Interviewer: What surface does this antibody Fv cover on its target, a protein adenylyltransferase?

The target sequence: MSKEEIFEKIARLLKNRGVRKVAVFGSYVRGEEKPESDIDIIVEFSERKSLLELVKIERELSEVLGIKVDLLTEKSISPYLIDTIKREMKVIYG

The starting binder: VH: QVQLVQSGAEVKKPGASVKVSCKASGYTFDDALYNWMRQAPGQGLEWMGWIFRYDGKTTYADKFQGRVTFTLDTSISTAYMELSRLRSDDTAVYYCARPDDDGVPAFAYWGQGTLVTVSS VL: DVVMTQSPLSLPVTLGQPASISCRSSQSLVYKYGVNFLHWYLQKPGQSPQLLIYLASFRYSGVPDRFSGSGSGTDFTLKISRVEAEDVGVYYCMQGLERPYTFGQGTKLEIK

Here is the predicted structure of the unmutated complex.
Amino acid sequence: MSKEEIFEKIARLLKNRGVRKVAVFGSYVRGEEKPESDIDIIVEFSERKSLLELVKIERELSEVLGIKVDLLTEKSISPYLIDTIKREMKVIYG
Amino acid sequence: QVQLVQSGAEVKKPGASVKVSCKASGYTFDDALYNWMRQAPGQGLEWMGWIFRYDGKTTYADKFQGRVTFTLDTSISTAYMELSRLRSDDTAVYYCARPDDDGVPAFAYWGQGTLVTVSS
Amino acid sequence: DVVMTQSPLSLPVTLGQPASISCRSSQSLVYKYGVNFLHWYLQKPGQSPQLLIYLASFRYSGVPDRFSGSGSGTDFTLKISRVEAEDVGVYYCMQGLERPYTFGQGTKLEIK
Repeated sequence: MSKEEIFEKIARLLKNRGVRKVAVFGSYVRGEEKPESDIDIIVEFSERKSLLELVKIERELSEVLGIKVDLLTEKSISPYLIDTIKREMKVIYG
Repeated sequence: QVQLVQSGAEVKKPGASVKVSCKASGYTFDDALYNWMRQAPGQGLEWMGWIFRYDGKTTYADKFQGRVTFTLDTSISTAYMELSRLRSDDTAVYYCARPDDDGVPAFAYWGQGTLVTVSS
Repeated sequence: DVVMTQSPLSLPVTLGQPASISCRSSQSLVYKYGVNFLHWYLQKPGQSPQLLIYLASFRYSGVPDRFSGSGSGTDFTLKISRVEAEDVGVYYCMQGLERPYTFGQGTKLEIK
């Protein structure tokens, strides 16, 4: 599965869960990913999600992709890192 | 409300194949994992794998790898499980099941089961 | 594979009395934030399994509140506060964390 196909699948699957915006950052955006690399995803939901709901969504994505997924919201990101992440991220939906 | 309706009971000889259908109705066109389980008479449940409705990706438990195939016909909202080279210890009730659309991670909807009997 | 071990395997209970079923996994079922991927099903005589409890402690829609689940890591319990006739059947725990997903052997609940 190509990187573009992976990103399309992520966008499609998250769209069905009430997202407004989806972006990828980290090694998958920089072209530095390895087979065991996590895929780092930042999402903005239309409605607030509980921590339990986020765990469910993250786990489902990891299962169907066969890749470990790290699903984050903007509020869960360290203030020291957020500007760097926003500059490198690739919006794949929204 | 999702409803899963499976095909009827089958009697097969050793070495044959069987194909069980699982037709989904209600609000079932969402991307979901359709799981297959079996239950030998008087025994517990055994997970066989799943097929993802979105793209047809399959995962098979190692025990069944090479003998089981999951397929879809999305035009009629039906999932299929085919098990080949049947043995007498494949006699079981076969179930399809899937999670709830509301993010419930466990199997909320089950088909009624299909008895497959393998005897000489 | 993760081995799921239930006890007891046979559980005769007097109507109106409590019941307790134990499930133990060969490895931890804890995911992020303390979420445990352990589920409970009831298979009534002649029926398909039905979901009772998911993620160790959450009752599925329509399940009476006399059913409760608890536990974390490797040890889990399903409790029925007062057994009713409709509760007869075989209870299964299942782990959904590691493939292949695996079930306990089942606990057959019967009325004395």

Designer: A mostly helical face, where leucines and valines lie among charged side chains. Every structure and binding change here is computed rather than measured. H: and L: mark the binder's heavy and light chains, each numbered sequentially, and target residues have no prefix.

Interviewer: Where does L:K32F/L:Y33I, in CDR-L1, land relative to the start?

Designer: Far below it, by prediction. Originally, L:K32 forms salt bridges with E58 and D70, while L:Y33 rests against L51 and V55. The variant cannot be placed reliably, so neither mutation can be singled out. The start remains the incumbent, our best so far.

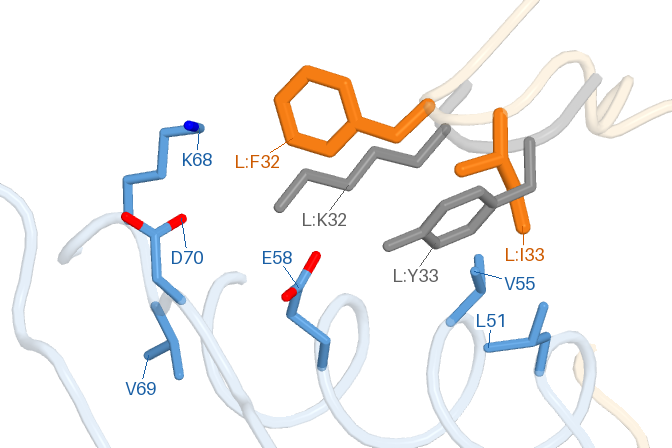
L:K32F/L:Y33I near L51, V55, E58 and D70, with old side chains gray, new ones orange and target residues blue. These views use one predicted model apiece and draw its polar contacts as dashes; the discussion ignores those that don't recur across predictions.

Interviewer: Does H:D55T, in CDR-H2, make a better or worse binder?

Designer: Neither; predicted binding is comparable. Threonine gives up the salt bridge to K9, which suggests that pairing contributes little.

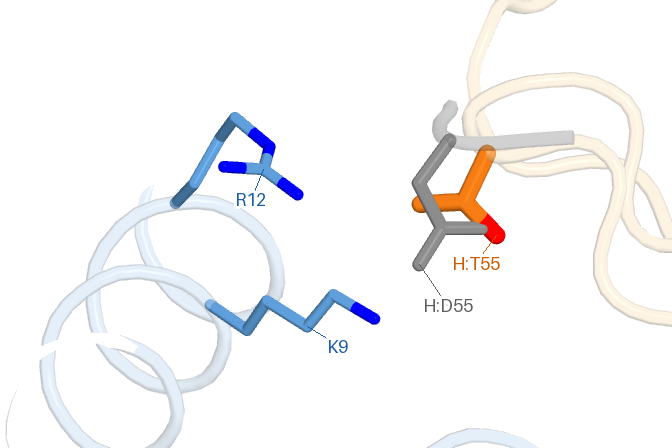
H:D55T near K9 and R12.

Interviewer: Which direction does binding move with H:D55Q/L:L97R?

Designer: It is predicted to stay flat. Glutamine loses the K9 bridge and only grazes K9 and R12. In CDR-L3, arginine keeps the backbone hydrogen bond to R59 but brings two positive charges together. Ties leave the incumbent unchanged.

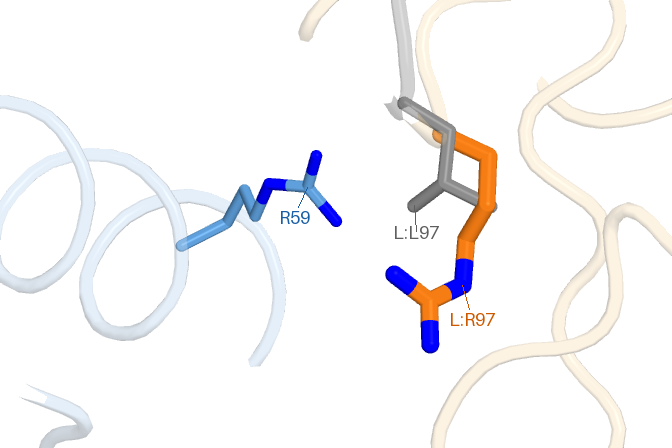
L:L97R beside R59.

Interviewer: Where does L:Y31E land?

Designer: Far below the incumbent in the predictions. This CDR-L1 tyrosine covers V55 and hydrogen-bonds to E58. No dependable pose emerges with glutamate, which plausibly sacrifices the packing and repels E58.

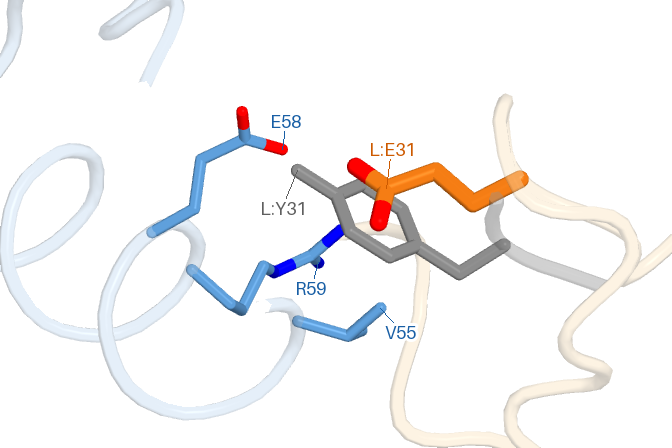
L:Y31E near V55, E58 and R59.

Interviewer: Is the binder better or worse with H:Y54F?

Designer: Better, as modelled, and this becomes the incumbent. The CDR-H2 ring keeps its contact with R12 and adds L13, although L:R99 loses a hydrogen bond to the E63 backbone. Shedding the hydroxyl may suit this partly nonpolar spot.

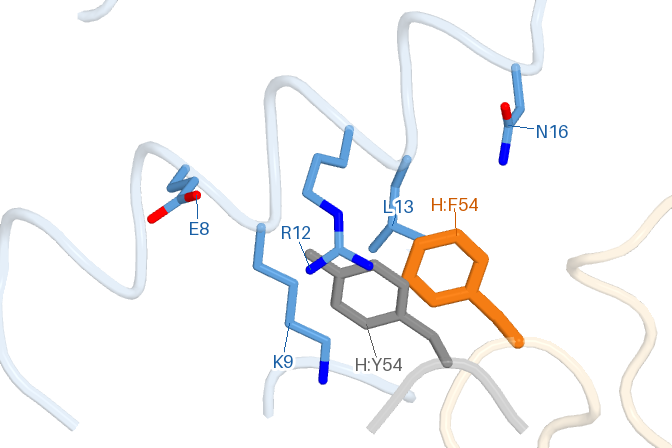
H:Y54F near K9, R12 and L13.

Interviewer: Which way does binding go with H:P99R/L:F37Y?

Designer: Upward, by prediction, so both carry forward. In CDR-H3, a proline that skims K56 and E60 becomes an arginine paired with E63. In CDR-L1, tyrosine keeps phenylalanine's contact with R59 but loses V55. The new salt bridge may help, but this variant cannot apportion credit.

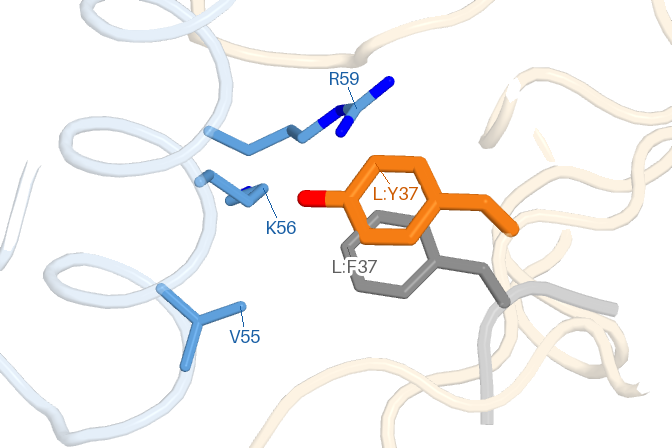
L:F37Y near V55, K56 and R59.

Interviewer: How does H:F52L compare with the new incumbent?

Designer: It is predicted to fall below it. Phenylalanine spans K9, L13 and V64, whereas leucine reaches only V64. Being hydrophobic is apparently insufficient without the ring's breadth.

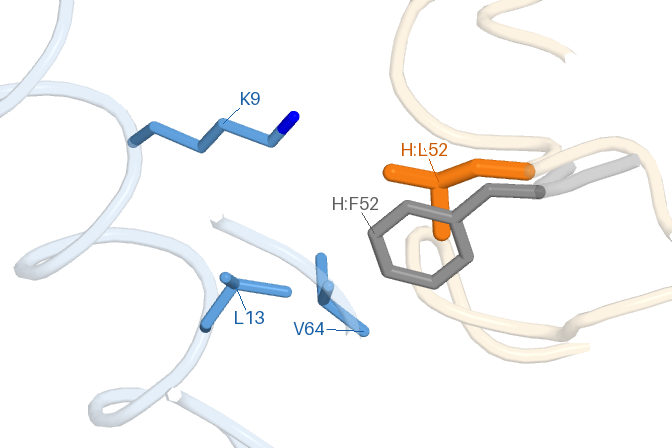
H:F52L near K9, L13 and V64.

Interviewer: Does L:Y31K improve or weaken the binder?

Designer: It is expected to weaken it greatly. Tyrosine lies against V55 and R59 while bonding to E58, and the lysine variant has no trustworthy placement. A charge complementary to E58 seems no substitute for the ring and hydroxyl.

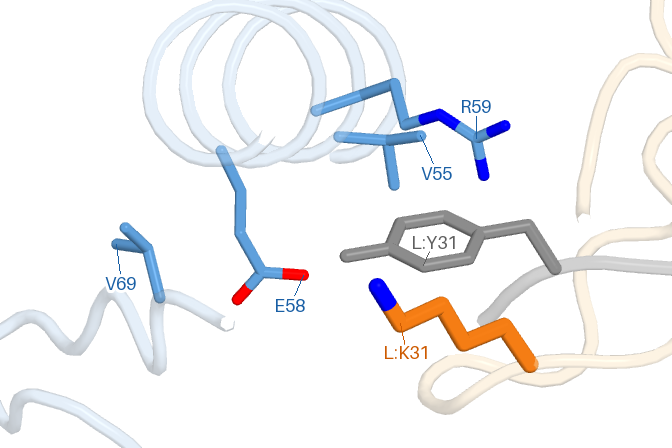
L:Y31K near V55, E58 and R59.

Interviewer: Where does binding head with H:D55W/L:G96R?

Designer: Steeply downward, in the model. Tryptophan trades the K9 salt bridge for packing against K9 and L13. Arginine, replacing a glycine that hardly engages, bonds to R59 and pairs with E63. Meanwhile H:R99 switches from E63 to E60, near the positive R17, and H:F52 and H:F54 lose K9. Disturbing the neighbours may outweigh the added contacts.

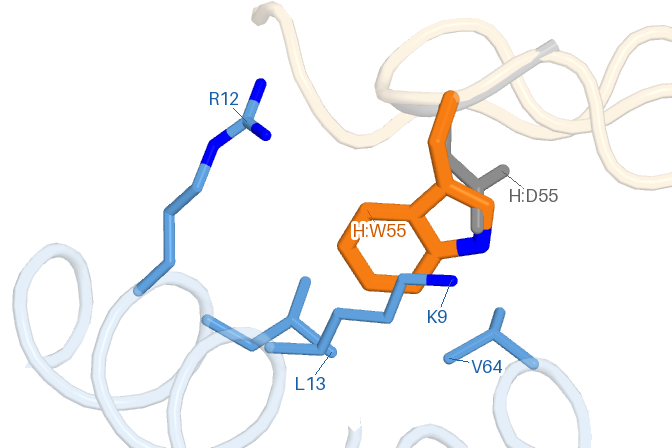
H:D55W near K9, R12, L13 and V64.

Interviewer: Where does H:D101F, in CDR-H3, land?

Designer: Above the incumbent in predicted binding, and it takes over. Aspartate has no stable partner, while phenylalanine nestles among L13, R17, E60, L61 and V64. H:D102 gains a salt bridge with R17, and H:R99 moves from E63 to E60. Burying that nonpolar patch probably drives the gain.

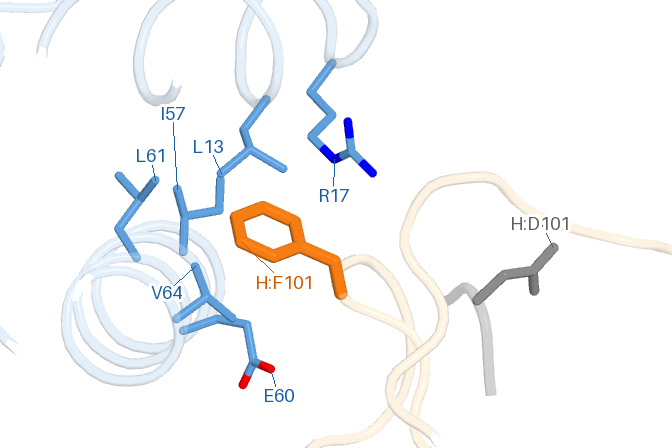
H:D101F among L13, R17, E60, L61 and V64, with the old binder laid onto the new pose.

Interviewer: Is H:G103S a better or worse binder?

Designer: Neither, by prediction. Glycine brushes K56 and serine makes a backbone hydrogen bond to it, but L:L55 loses its own K56 contact. The effects may cancel, and glycine stays.

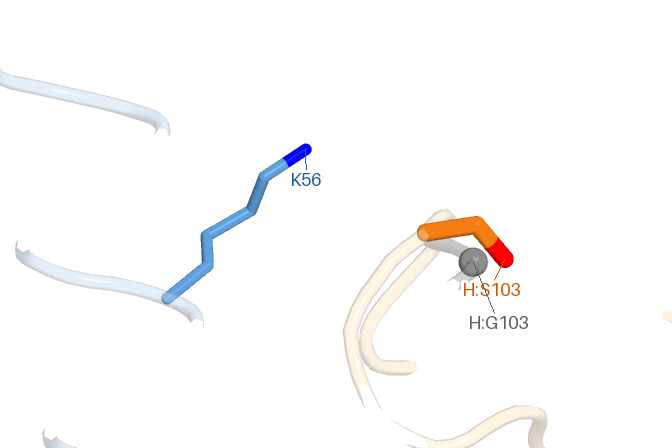
H:G103S beside K56.

Interviewer: Which direction does H:D31F/L:V30E take binding?

Designer: Nowhere, as computed. In CDR-H1, a salt bridge to R17 gives way to packing against L13. Neither valine nor glutamate at L:30 holds on to the target.

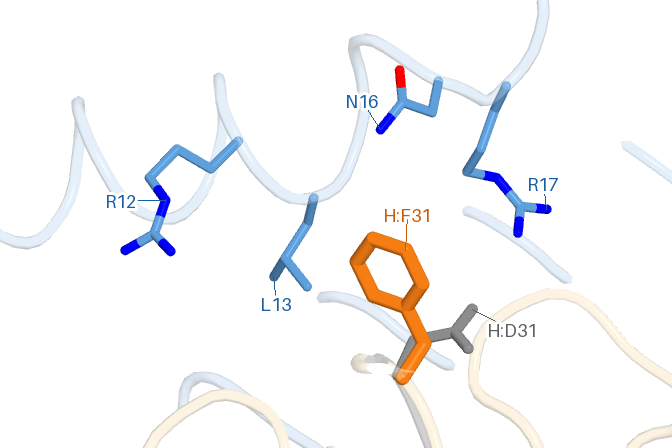
H:D31F near R12, L13, N16 and R17.

Interviewer: Where does the double reversion H:F101D/L:Y37F land?

Designer: Below the incumbent, in the predictions. L:F37 regains V55, but the H:F101 contacts vanish, along with the bridge from H:D102 to R17. That fits the earlier gain at H:101, while leaving the share of L:37 unresolved.

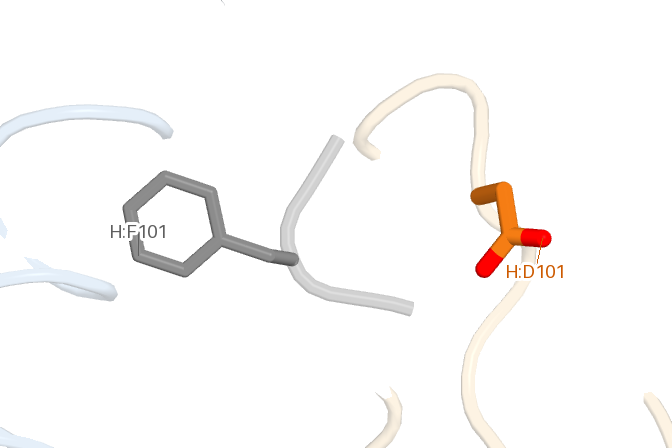
H:F101D, with the old binder laid onto the new pose and no target residue close enough to draw.

Interviewer: Does H:D31F alone help or hurt?

Designer: Neither; expected binding is comparable. The ring meets L13 and N16 at the cost of the R17 salt bridge, apparently an even trade. Aspartate stays.

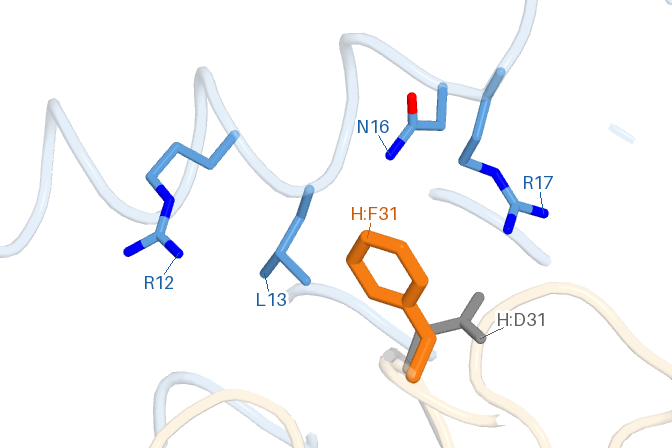
H:D31F alone, near R12, L13, N16 and R17.

Interviewer: How does binding move with H:F54A?

Designer: It stays level in the model, so phenylalanine remains. Alanine gives up packing against K9, R12 and L13 and merely grazes R12, which gains a salt bridge from H:D31. That may compensate, or the earlier benefit may owe more to removing tyrosine's hydroxyl than to ring contacts.

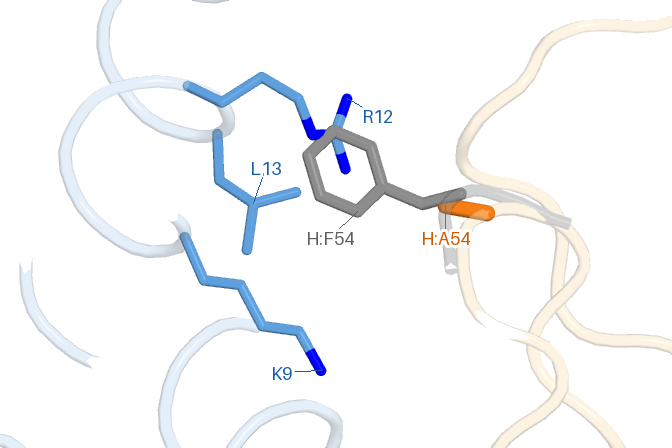
H:F54A near K9, R12 and L13.

Interviewer: Where does H:R99N stand against the incumbent?

Designer: Below it, by prediction. Asparagine loses the E60 salt bridge and finds no replacement, while H:F101 loses L13, R17 and E60. Arginine seems both to match the local charge and to help seat that ring.

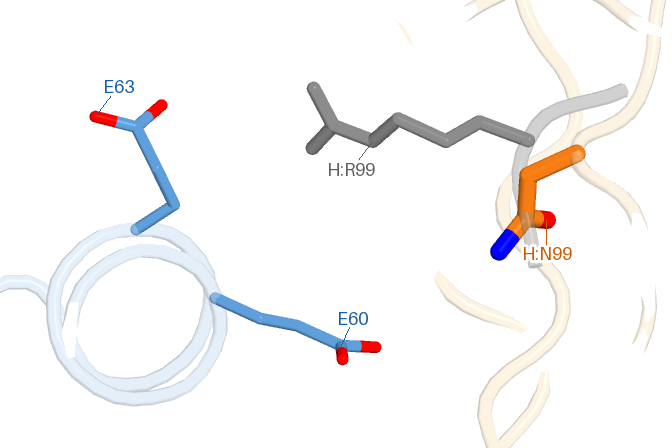
H:R99N near E60 and E63.

Interviewer: Does L:Y31W/L:L97N make a better or worse binder?

Designer: A worse one, as modelled. Tryptophan still covers V55 and R59 but lacks tyrosine's hydrogen bond to E58. Asparagine keeps the backbone bond to R59 and adds another hydrogen bond there, while L:L55 loses K56. The missing E58 bond is a plausible cause, though it is not isolated.

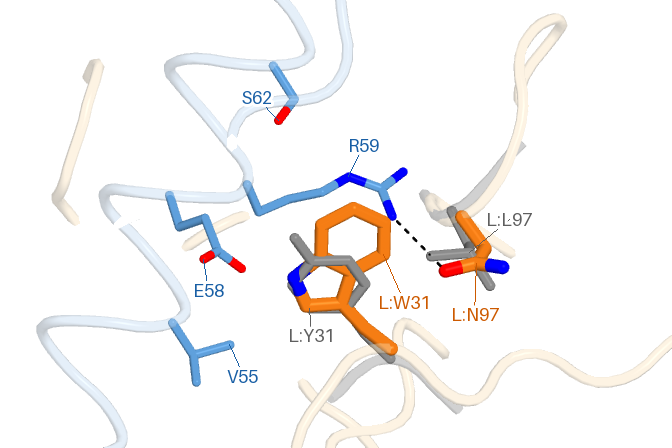
L:Y31W/L:L97N near V55, E58, R59 and S62.

Interviewer: Which way does binding go with L:L55I, in CDR-L2?

Designer: It is predicted to stay flat. Leucine leans on K56, whereas isoleucine scarcely reaches L52, so the K56 contact looks dispensable. The incumbent stands.

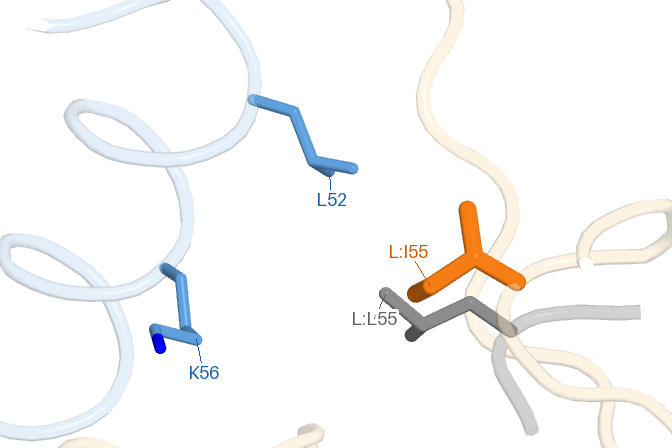
L:L55I near L52 and K56.

Interviewer: Which design comes out best overall?

Designer: The one carrying H:Y54F/H:P99R/H:D101F/L:F37Y. It is predicted to bind far better than the start, with a confidently modelled interface.

Its sequence: VH: QVQLVQSGAEVKKPGASVKVSCKASGYTFDDALYNWMRQAPGQGLEWMGWIFRFDGKTTYADKFQGRVTFTLDTSISTAYMELSRLRSDDTAVYYCARRDFDGVPAFAYWGQGTLVTVSS VL: DVVMTQSPLSLPVTLGQPASISCRSSQSLVYKYGVNYLHWYLQKPGQSPQLLIYLASFRYSGVPDRFSGSGSGTDFTLKISRVEAEDVGVYYCMQGLERPYTFGQGTKLEIK

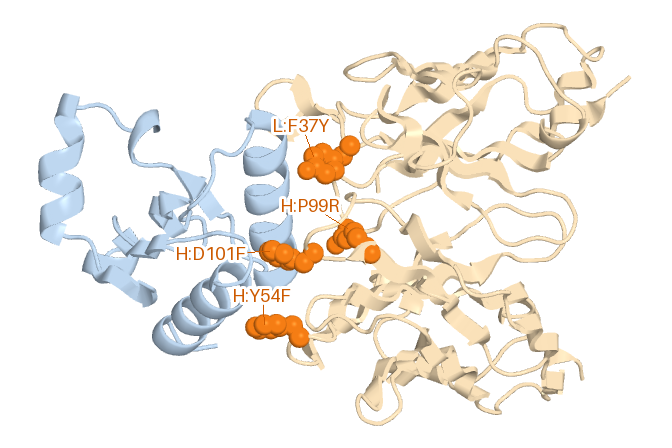
The whole final complex, with the target pale blue, the binder pale orange and side chains that differ from the start as orange spheres.

Interviewer: What does this target want from a binder?

Designer: The predictions favor aromatic rings at H:52 and H:101 over the L13 and V64 patch, supported by arginine at H:99 facing E60. They also favor tyrosine at L:31, covering V55 and bonding to E58. Keeping L:K32 and L:Y33 is favored too, although they are only assessed together.

They tolerate the substitutions seen at H:31, H:103 and L:55, as well as alanine at H:54 and neutral polar residues at H:55. They argue against either charge at L:31, a smaller leucine at H:52, and the bulky combination H:D55W/L:G96R. Added contacts seem to pay only when the important existing ones survive.